# Tuning a nanobody against a Sigma-70-like protein

The target is a Sigma-70-like protein from Paracoccus, or possibly one domain of it: MTEQAPLHKFQITVETATGCVTHVVRAATKQAAMERALRPYPGALVVRVDHLSEVADAPKIVRLRPADRARREMIGILRGRGYSLADIAEALNISVERALTLLEAA

The starting binder is a 117-residue nanobody (VHH): QVQLVESGGGLVQAGGSLRLSCAASGITSRIDVLAWYRQDPGKQRALVARILEGNVTKYDDSVKGRFTISRDNAKNTVHLQMNSLKPEDTAVYYCNARIVLYGLDYWGQGTQVTVSS

The two are predicted to dock like this:
């Protein structure tokens, strides 16, 4: 179920084994922002969260056709496995801009 | 730790050129979008140019033909070649890096560009 809550910008500082890293993350909630900021750093801890702004225009939720939704899911899986957006676009025979647009629609 | 460090800003006469550079360090994932934004006092940051992995670019209409964005994926570095500068190009320019899958959005501290008449 996709919820159309407004997005907010958060600045999140994460303590990793090599020091603190600060991210700006767009998310509907503070908790979601923290989870996204932690994802690249297993075992890290959030040490600071600053709410920067509400996004004045909520990102448009693009209603994808079933074929585009399946393609978006595949793009996300491949990106999560470390493939570049360019390589994914080539493998799927679509433009890099198209692949980015589909990935952003999540 | 992630850092985006801008360089190359400064004072230049109208009609001159500057080359902005931004080096990204501490990012272990591939960067989907690298961009330059500008900010005028009291306004929100506005996109000047962006470049995707695969060297696909987009420019604000006001800079097309004068500015060129490029990236070096091996060094995680993005450049903005600014030619035929005008006084209205005066602003603080910010480097931006995005990793879309994780919703991550990194910003540099900005570099001042001043174009005098």
């Amino acid at each position: 179920m996709t919820e159309q809550a407004p997005l907010h910008k958060f600045q999140i500082t994460v303590e990793t084994a090599t020091g603190c890293v600060t991210h700006v993350v767009r998310a509907a909630t503070k908790q979601a922002a923290m989870e996204r900021a932690l994802r690249p750093y297993p075992g890290a801890l959030v040490v600071r969260v600053d709410h920067l702004s509400e996004v004045a225009d909520a990102p448009k939720i693009v209603r994808l056709r079933p074929a585009d939704r399946a393609r978006r899911e595949m793009i996300g899986i491949l990106r999560g496995r470390g493939y570049s957006l360019a390589d994914i676009a080539e493998a799927l025979n679509i433009s890099v801009e198209r692949a980015l647009t589909l990935l952003e629609a999540a | 730790q992630v850092q985006l460090v801008e360089s190359g800003g400064g004072l230049v006469q109208a009609g001159g050129s500057l080359r902005l550079s931004c080096a990204a360090s501490g990012i272990t994932s591939r960067i989907d979008v690298l961009a330059w934004y500008r900010q005028d006092p009291g306004k929100q940051r506005a996109l000047v140019a962006r470049i995707l992995e695969g060297n696909v670019t987009k420019y604000d209409d006001s800079v097309k033909g004068r500015f060129t964005i490029s990236r070096d994926n091996a060094k995680n570095t993005v450049h903005l070649q600014m030619n035929s500068l005008k006084p209205e190009d005066t602003a603080v320019y910010y480097c931006n890096a995005r990793i879309v899958l994780y919703g991550l959005d990194y910003w540099g501290q900005g570099t001042q560009v001043t174009v005098s008449s």

The site spans target strands around residues 20–26, a helix and loop around 36–41, and helices and a connecting loop between 76 and 104. Numbering is sequential along each chain, rather than following an antibody scheme. All structures and changes in binding here come from computation, not experiment. Each variant is built on and compared with the template, the best design so far.

1. Q: What does E53D do in CDR2? A: It is predicted to be beneficial, and the variant becomes the template. The starting design has no reliable docked position, whereas Asp53 hydrogen-bonds to the target's Ser84 and to the backbone of Leu85 and Ala86, and rests against Ala86. The charge is unchanged, so the shorter side chain probably places its carboxylate better at the start of this target helix.

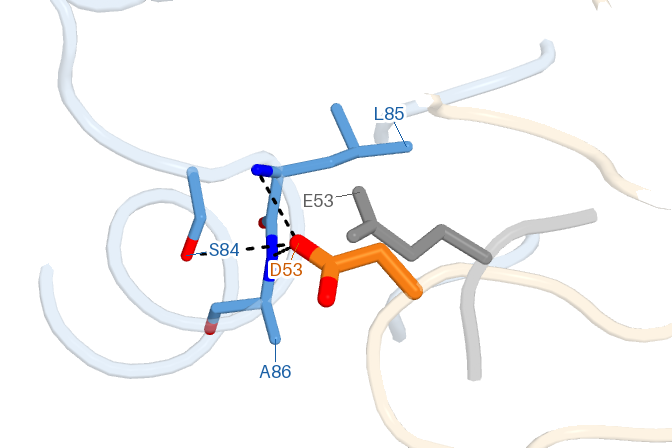
E53D beside target Ser84, Leu85 and Ala86, with the old side chain gray, the new one orange and target residues blue. Throughout, dashed lines are the polar contacts of just the one model drawn; the text goes by what most predictions agree on, which may be fewer bonds.

2. Q: How does T57Y, also in CDR2, fare? A: Predicted binding is weaker, so Thr57 stays. The threonine has no lasting contact with the target, yet with tyrosine the nanobody cannot be placed reliably. The contacts do not explain this.

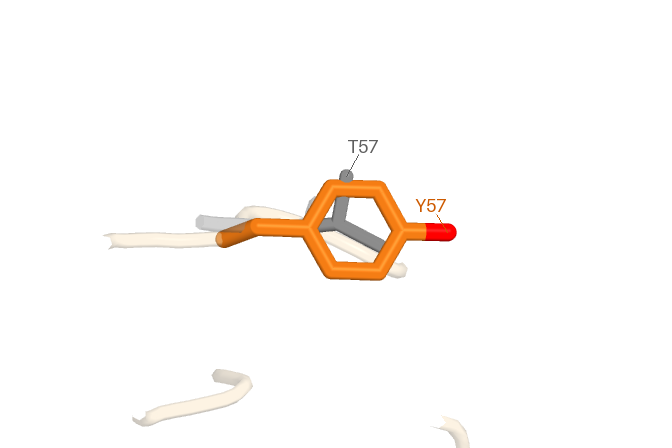
T57Y, with no target residue near enough to draw.

3. Q: What comes of pairing V56W in CDR2 with L101F in CDR3? A: The variant is a far poorer predicted binder and is dropped. In the template, Val56 lies against target Glu97 and Leu101 against target Arg79; with the aromatics, no dependable arrangement emerges. Either ring could be too bulky.

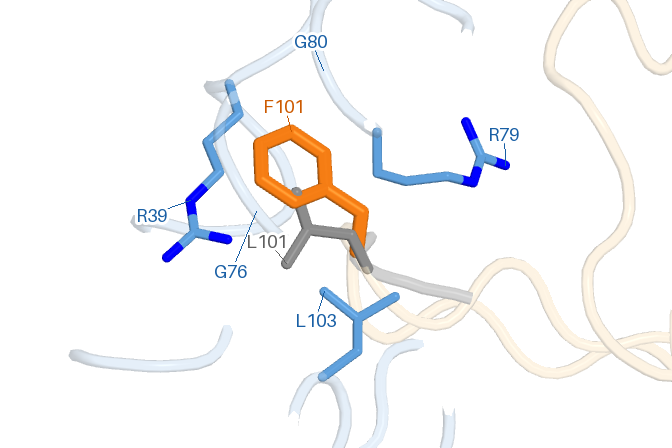
L101F with target Arg39, Gly76, Arg79, Gly80 and Leu103.

4. Q: What about G54L, V100I and L101W together? A: They are predicted to destabilize the complex severely, and none is kept. The template's Gly54 grazes target Ala86, its Val100 nestles against target Leu100, Leu103 and Glu104, and its Leu101 meets target Arg79. The variant's placement is uncertain. All three replacements add volume, so crowding is plausible, though no single one can be blamed.

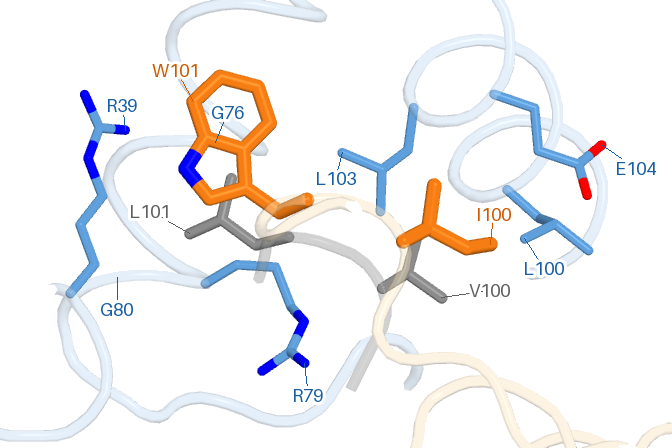
L101W and V100I among target Arg39, Gly76, Arg79, Gly80, Leu100, Leu103 and Glu104.

5. Q: Does G103E in CDR3 change anything? A: It is predicted to be neutral, and the template stands. Gly103 only brushes target Val24, while Glu103 forms a salt bridge with target Arg36. The cost of taking charged groups out of water, or of losing glycine's flexibility, may offset the new pairing.

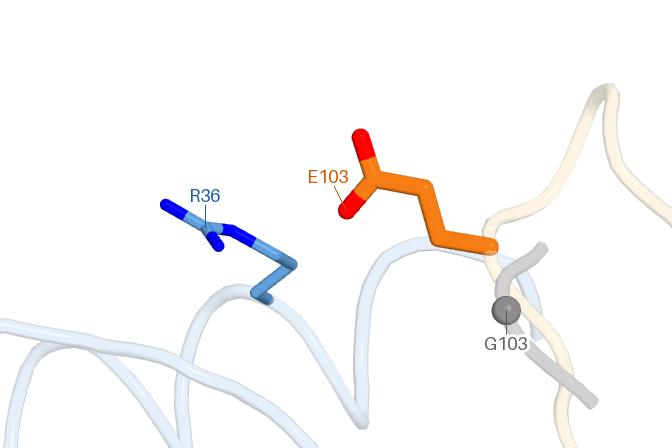
G103E and target Arg36.

6. Q: What happens with V56I alone? A: Predicted affinity is lower, and valine is retained. Val56 sits against target Glu97, but the isoleucine variant has no convincing docked structure. Since the difference is just one methylene group, this spot may have little spare room.

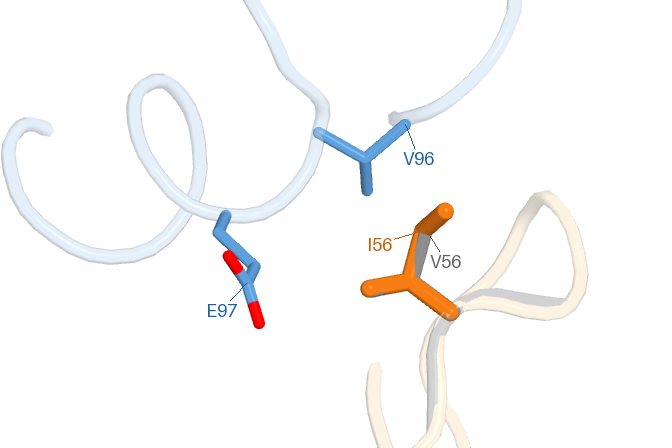
V56I near target Val96 and Glu97, with the variant laid onto the earlier design's pose.

7. Q: How do R50K in CDR2 and Y102H in CDR3 perform together? A: The pair is predicted to be deleterious and is set aside. Arg50 forms a salt bridge with target Glu97, whereas Lys50 finds no consistent partner. Tyr102 leans on target Arg39, while the smaller His102 only skims target Arg36. Either loss could account for the result.

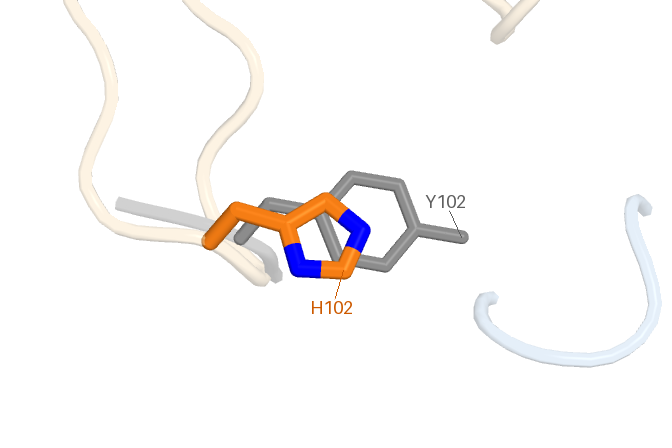
Y102H, with the old binder laid onto the new pose and no target residue near enough to draw.

8. Q: What is the effect of I99Y with Y102Q, both in CDR3? A: Predicted binding weakens, leaving the template unchanged. Ile99 makes marginal contact with target Arg79 and Tyr102 rests on target Arg39, but the variant cannot be docked with confidence. Losing the ring at 102 may matter, as may adding one at 99.

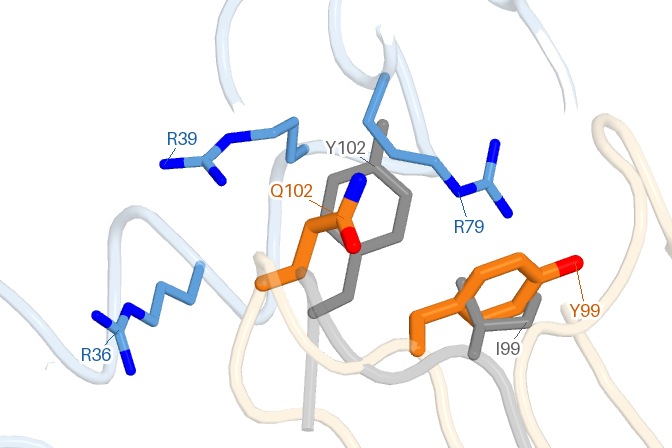
Y102Q and I99Y with target Arg36, Arg39 and Arg79.

9. Q: Where do Y102F and Y106S in CDR3 lead? A: To a better predicted binder, which becomes the template. Phe102 keeps tyrosine's contact with target Arg39, adds target Pro40, and hydrogen-bonds through its backbone to target His23. Tyr106 lies against that histidine in the old template, while Ser106 has no steady partner. The binder's Asp32 also gains contact with target Leu85. A smaller residue at 106 may let the loop settle differently, but the two effects cannot be separated.

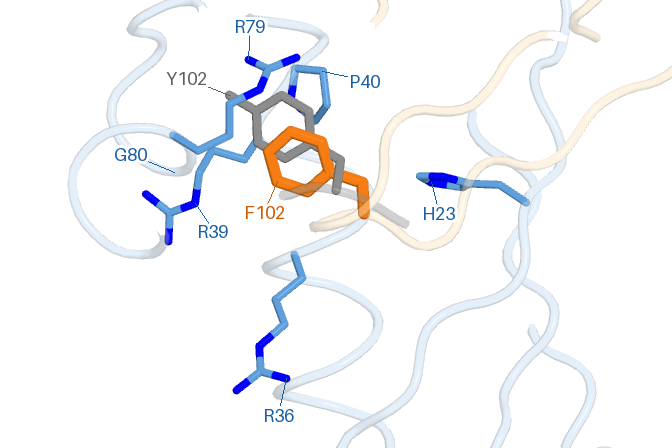
Y102F with target His23, Arg36, Arg39, Pro40, Arg79 and Gly80.

10. Q: What does L101Q do on its own? A: Predicted affinity is essentially unchanged, so Leu101 stays. Glutamine lies against target Arg79 just as leucine does. Elsewhere, the binder's Leu104 picks up target Val25, Ala37 and Pro40, while its Asp32 loses target Leu85. Position 101 appears to tolerate a polar side chain of similar size.

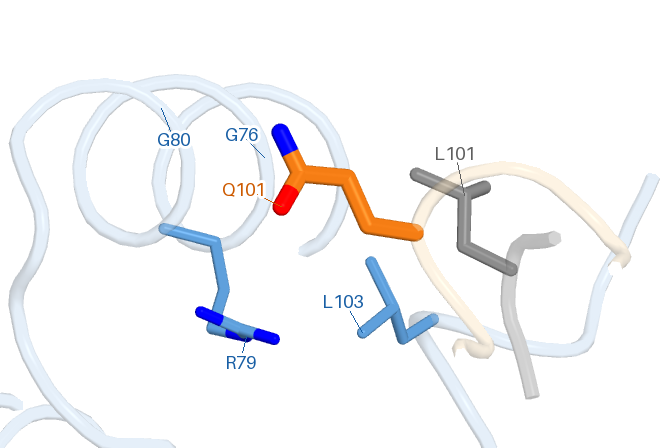
L101Q with target Gly76, Arg79, Gly80 and Leu103.

11. Q: How does S29K in CDR1 combine with V100A in CDR3? A: The result is a poorer predicted binder, which is not kept. Neither serine nor lysine at 29 engages the target steadily. Ala100 retains valine's contacts with target Leu103 and Glu104 and adds a backbone hydrogen bond to target Arg36, while the binder's Leu101 gains target Gly76. The contacts do not explain the decline, though alanine buries less nonpolar surface and lysine adds positive charge near target arginines.

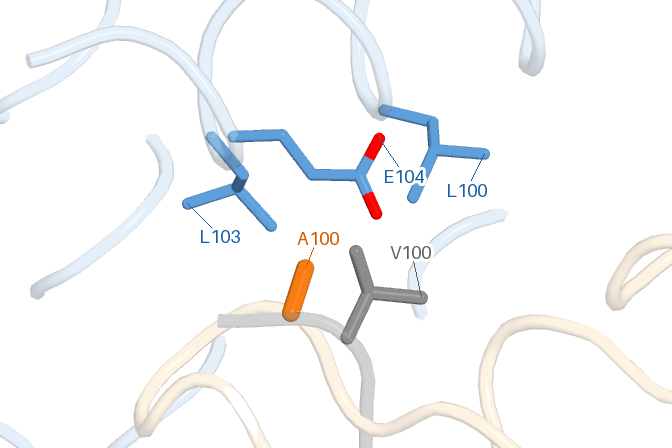
V100A with target Leu100, Leu103 and Glu104.

12. Q: What follows from D32V, L52I and I99L, one in each CDR? A: Predicted affinity is far lower, and all are discarded. The template's Asp32 forms a salt bridge with target Arg79 and touches Leu85. Its Leu52 fits against target Val96, Glu97 and Leu100, and its Ile99 just reaches target Arg79. The variant has no trustworthy placement. Removing the charge at 32 is an obvious suspect, but altered branching at 52 or 99 could contribute.

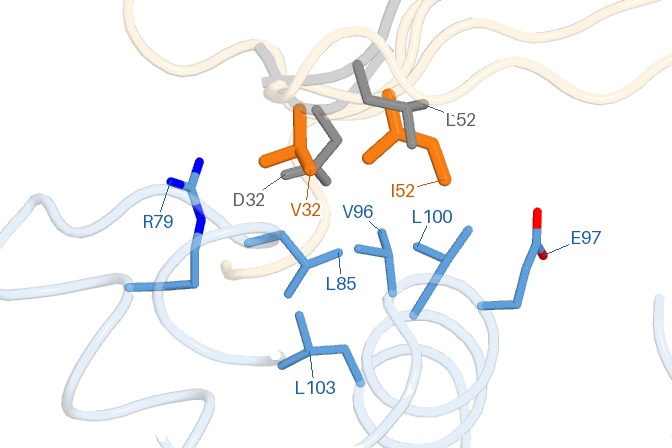
L52I and D32V with target Arg79, Leu85, Val96, Glu97, Leu100 and Leu103.

13. Q: What do S29W, R50K and F102L do as a set? A: They are predicted to stabilize the complex, and all enter the template. Where Ser29 has no regular contact, Trp29 hydrogen-bonds to the backbone of target Arg39 and lies against Arg39, Pro40 and Arg79. Lys50 again gives up the salt bridge to target Glu97. Leu102 keeps target Pro40, trades Arg39 for Arg36 and loses the backbone bond to His23. Tryptophan's broad new contact plausibly outweighs these losses, although this variant does not isolate it.

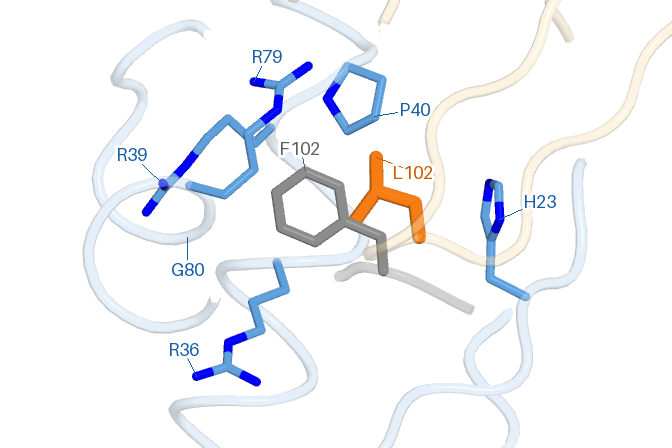
F102L with target His23, Arg36, Arg39, Pro40, Arg79 and Gly80.

14. Q: What happens when L102Y restores the original residue? A: Predicted binding is stronger, making this the template. Leu102 contacts target Arg36 and Pro40; Tyr102 contacts Arg39 and Pro40, where a flat ring probably suits the arginine and proline surfaces better. Elsewhere, the binder's Trp29, Val100 and Leu101 gain target Gly82, Leu100 and Gly76 respectively, while its Asp32 loses target Leu85.

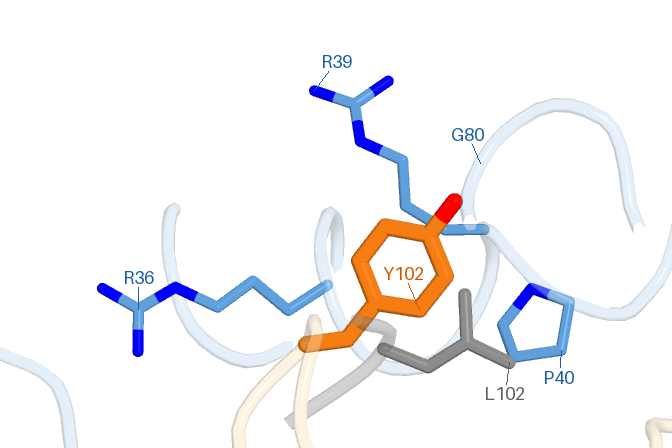
L102Y with target Arg36, Arg39, Pro40 and Gly80, the old binder laid onto the new pose.

15. Q: How does W29K fare by itself? A: It is predicted to be strongly deleterious, so tryptophan stays. Trp29 covers target Pro40, Arg79, Gly80 and Gly82, whereas Lys29 holds on to nothing. The binder's Leu101 also loses target Gly76, and its Leu104 loses target Ala37 and Pro40. This suggests that the ring both fills a shallow patch and helps seat CDR3, while lysine may be repelled by the arginine.

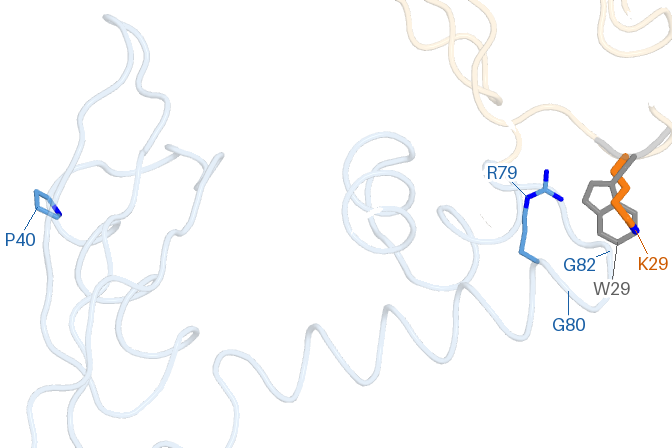
W29K with target Pro40, Arg79, Gly80 and Gly82.

16. Q: What results from V33N in CDR1 with D53V and V56W in CDR2? A: Predicted binding is much weaker, and the template stands. Its Val33 touches target Leu100, its Asp53 hydrogen-bonds to target residues 84–86, and its Val56 meets target Glu97. The variant finds no reliable position. Valine cannot reproduce the aspartate's side-chain hydrogen bonds, but added polarity at 33 or bulk at 56 may also hurt.

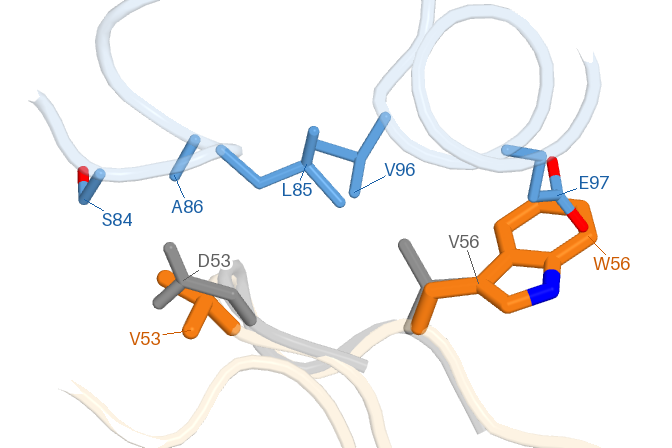
V56W and D53V with target Ser84, Leu85, Ala86, Val96 and Glu97, the variant laid onto the earlier design's pose.

The best design overall is variant 14, which carries S29W, R50K, E53D and Y106S: QVQLVESGGGLVQAGGSLRLSCAASGITWRIDVLAWYRQDPGKQRALVAKILDGNVTKYDDSVKGRFTISRDNAKNTVHLQMNSLKPEDTAVYYCNARIVLYGLDSWGQGTQVTVSS

It is a far better predicted binder than the start, although confidence in its modelled interface is only moderate.

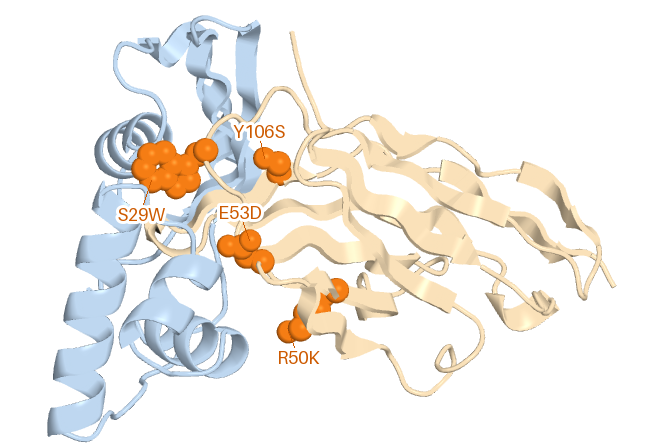
The whole final complex, with the target pale blue, the binder pale orange and side chains that differ from the start as orange spheres.

## What this target wants from a binder

The predictions favor tryptophan at binder position 29, over the target's proline, arginine and glycine patch, and a short carboxylate at 53, facing the helix start at target residues 84–86. At 102 they favor an aromatic ring against target Arg39 and Pro40, with tyrosine preferred to leucine. Single replacements support each of these choices.

Other preferences rest mostly on the modelled contacts. Aliphatic side chains at binder positions 33, 52, 56, 100, 101 and 104 supply packing, though 101 also accepts glutamine. The binder's Asp32, Lys58 and Arg98 pair with target Arg79, Glu97 and Glu104 respectively. Along the target's strands, binder Val2 and Asp105 make backbone hydrogen bonds with Cys20 and Val24, and in this design Ser106 bonds to target Thr22 and His23.

The predictions argue against lysine at binder position 29, glutamate at 53, enlarging Val56 and tyrosine at 57. Aromatics at 101, histidine or glutamine at 102, and removal of Asp32 also look risky, though each appears only alongside other replacements. An extra salt bridge from position 103 brings no predicted gain.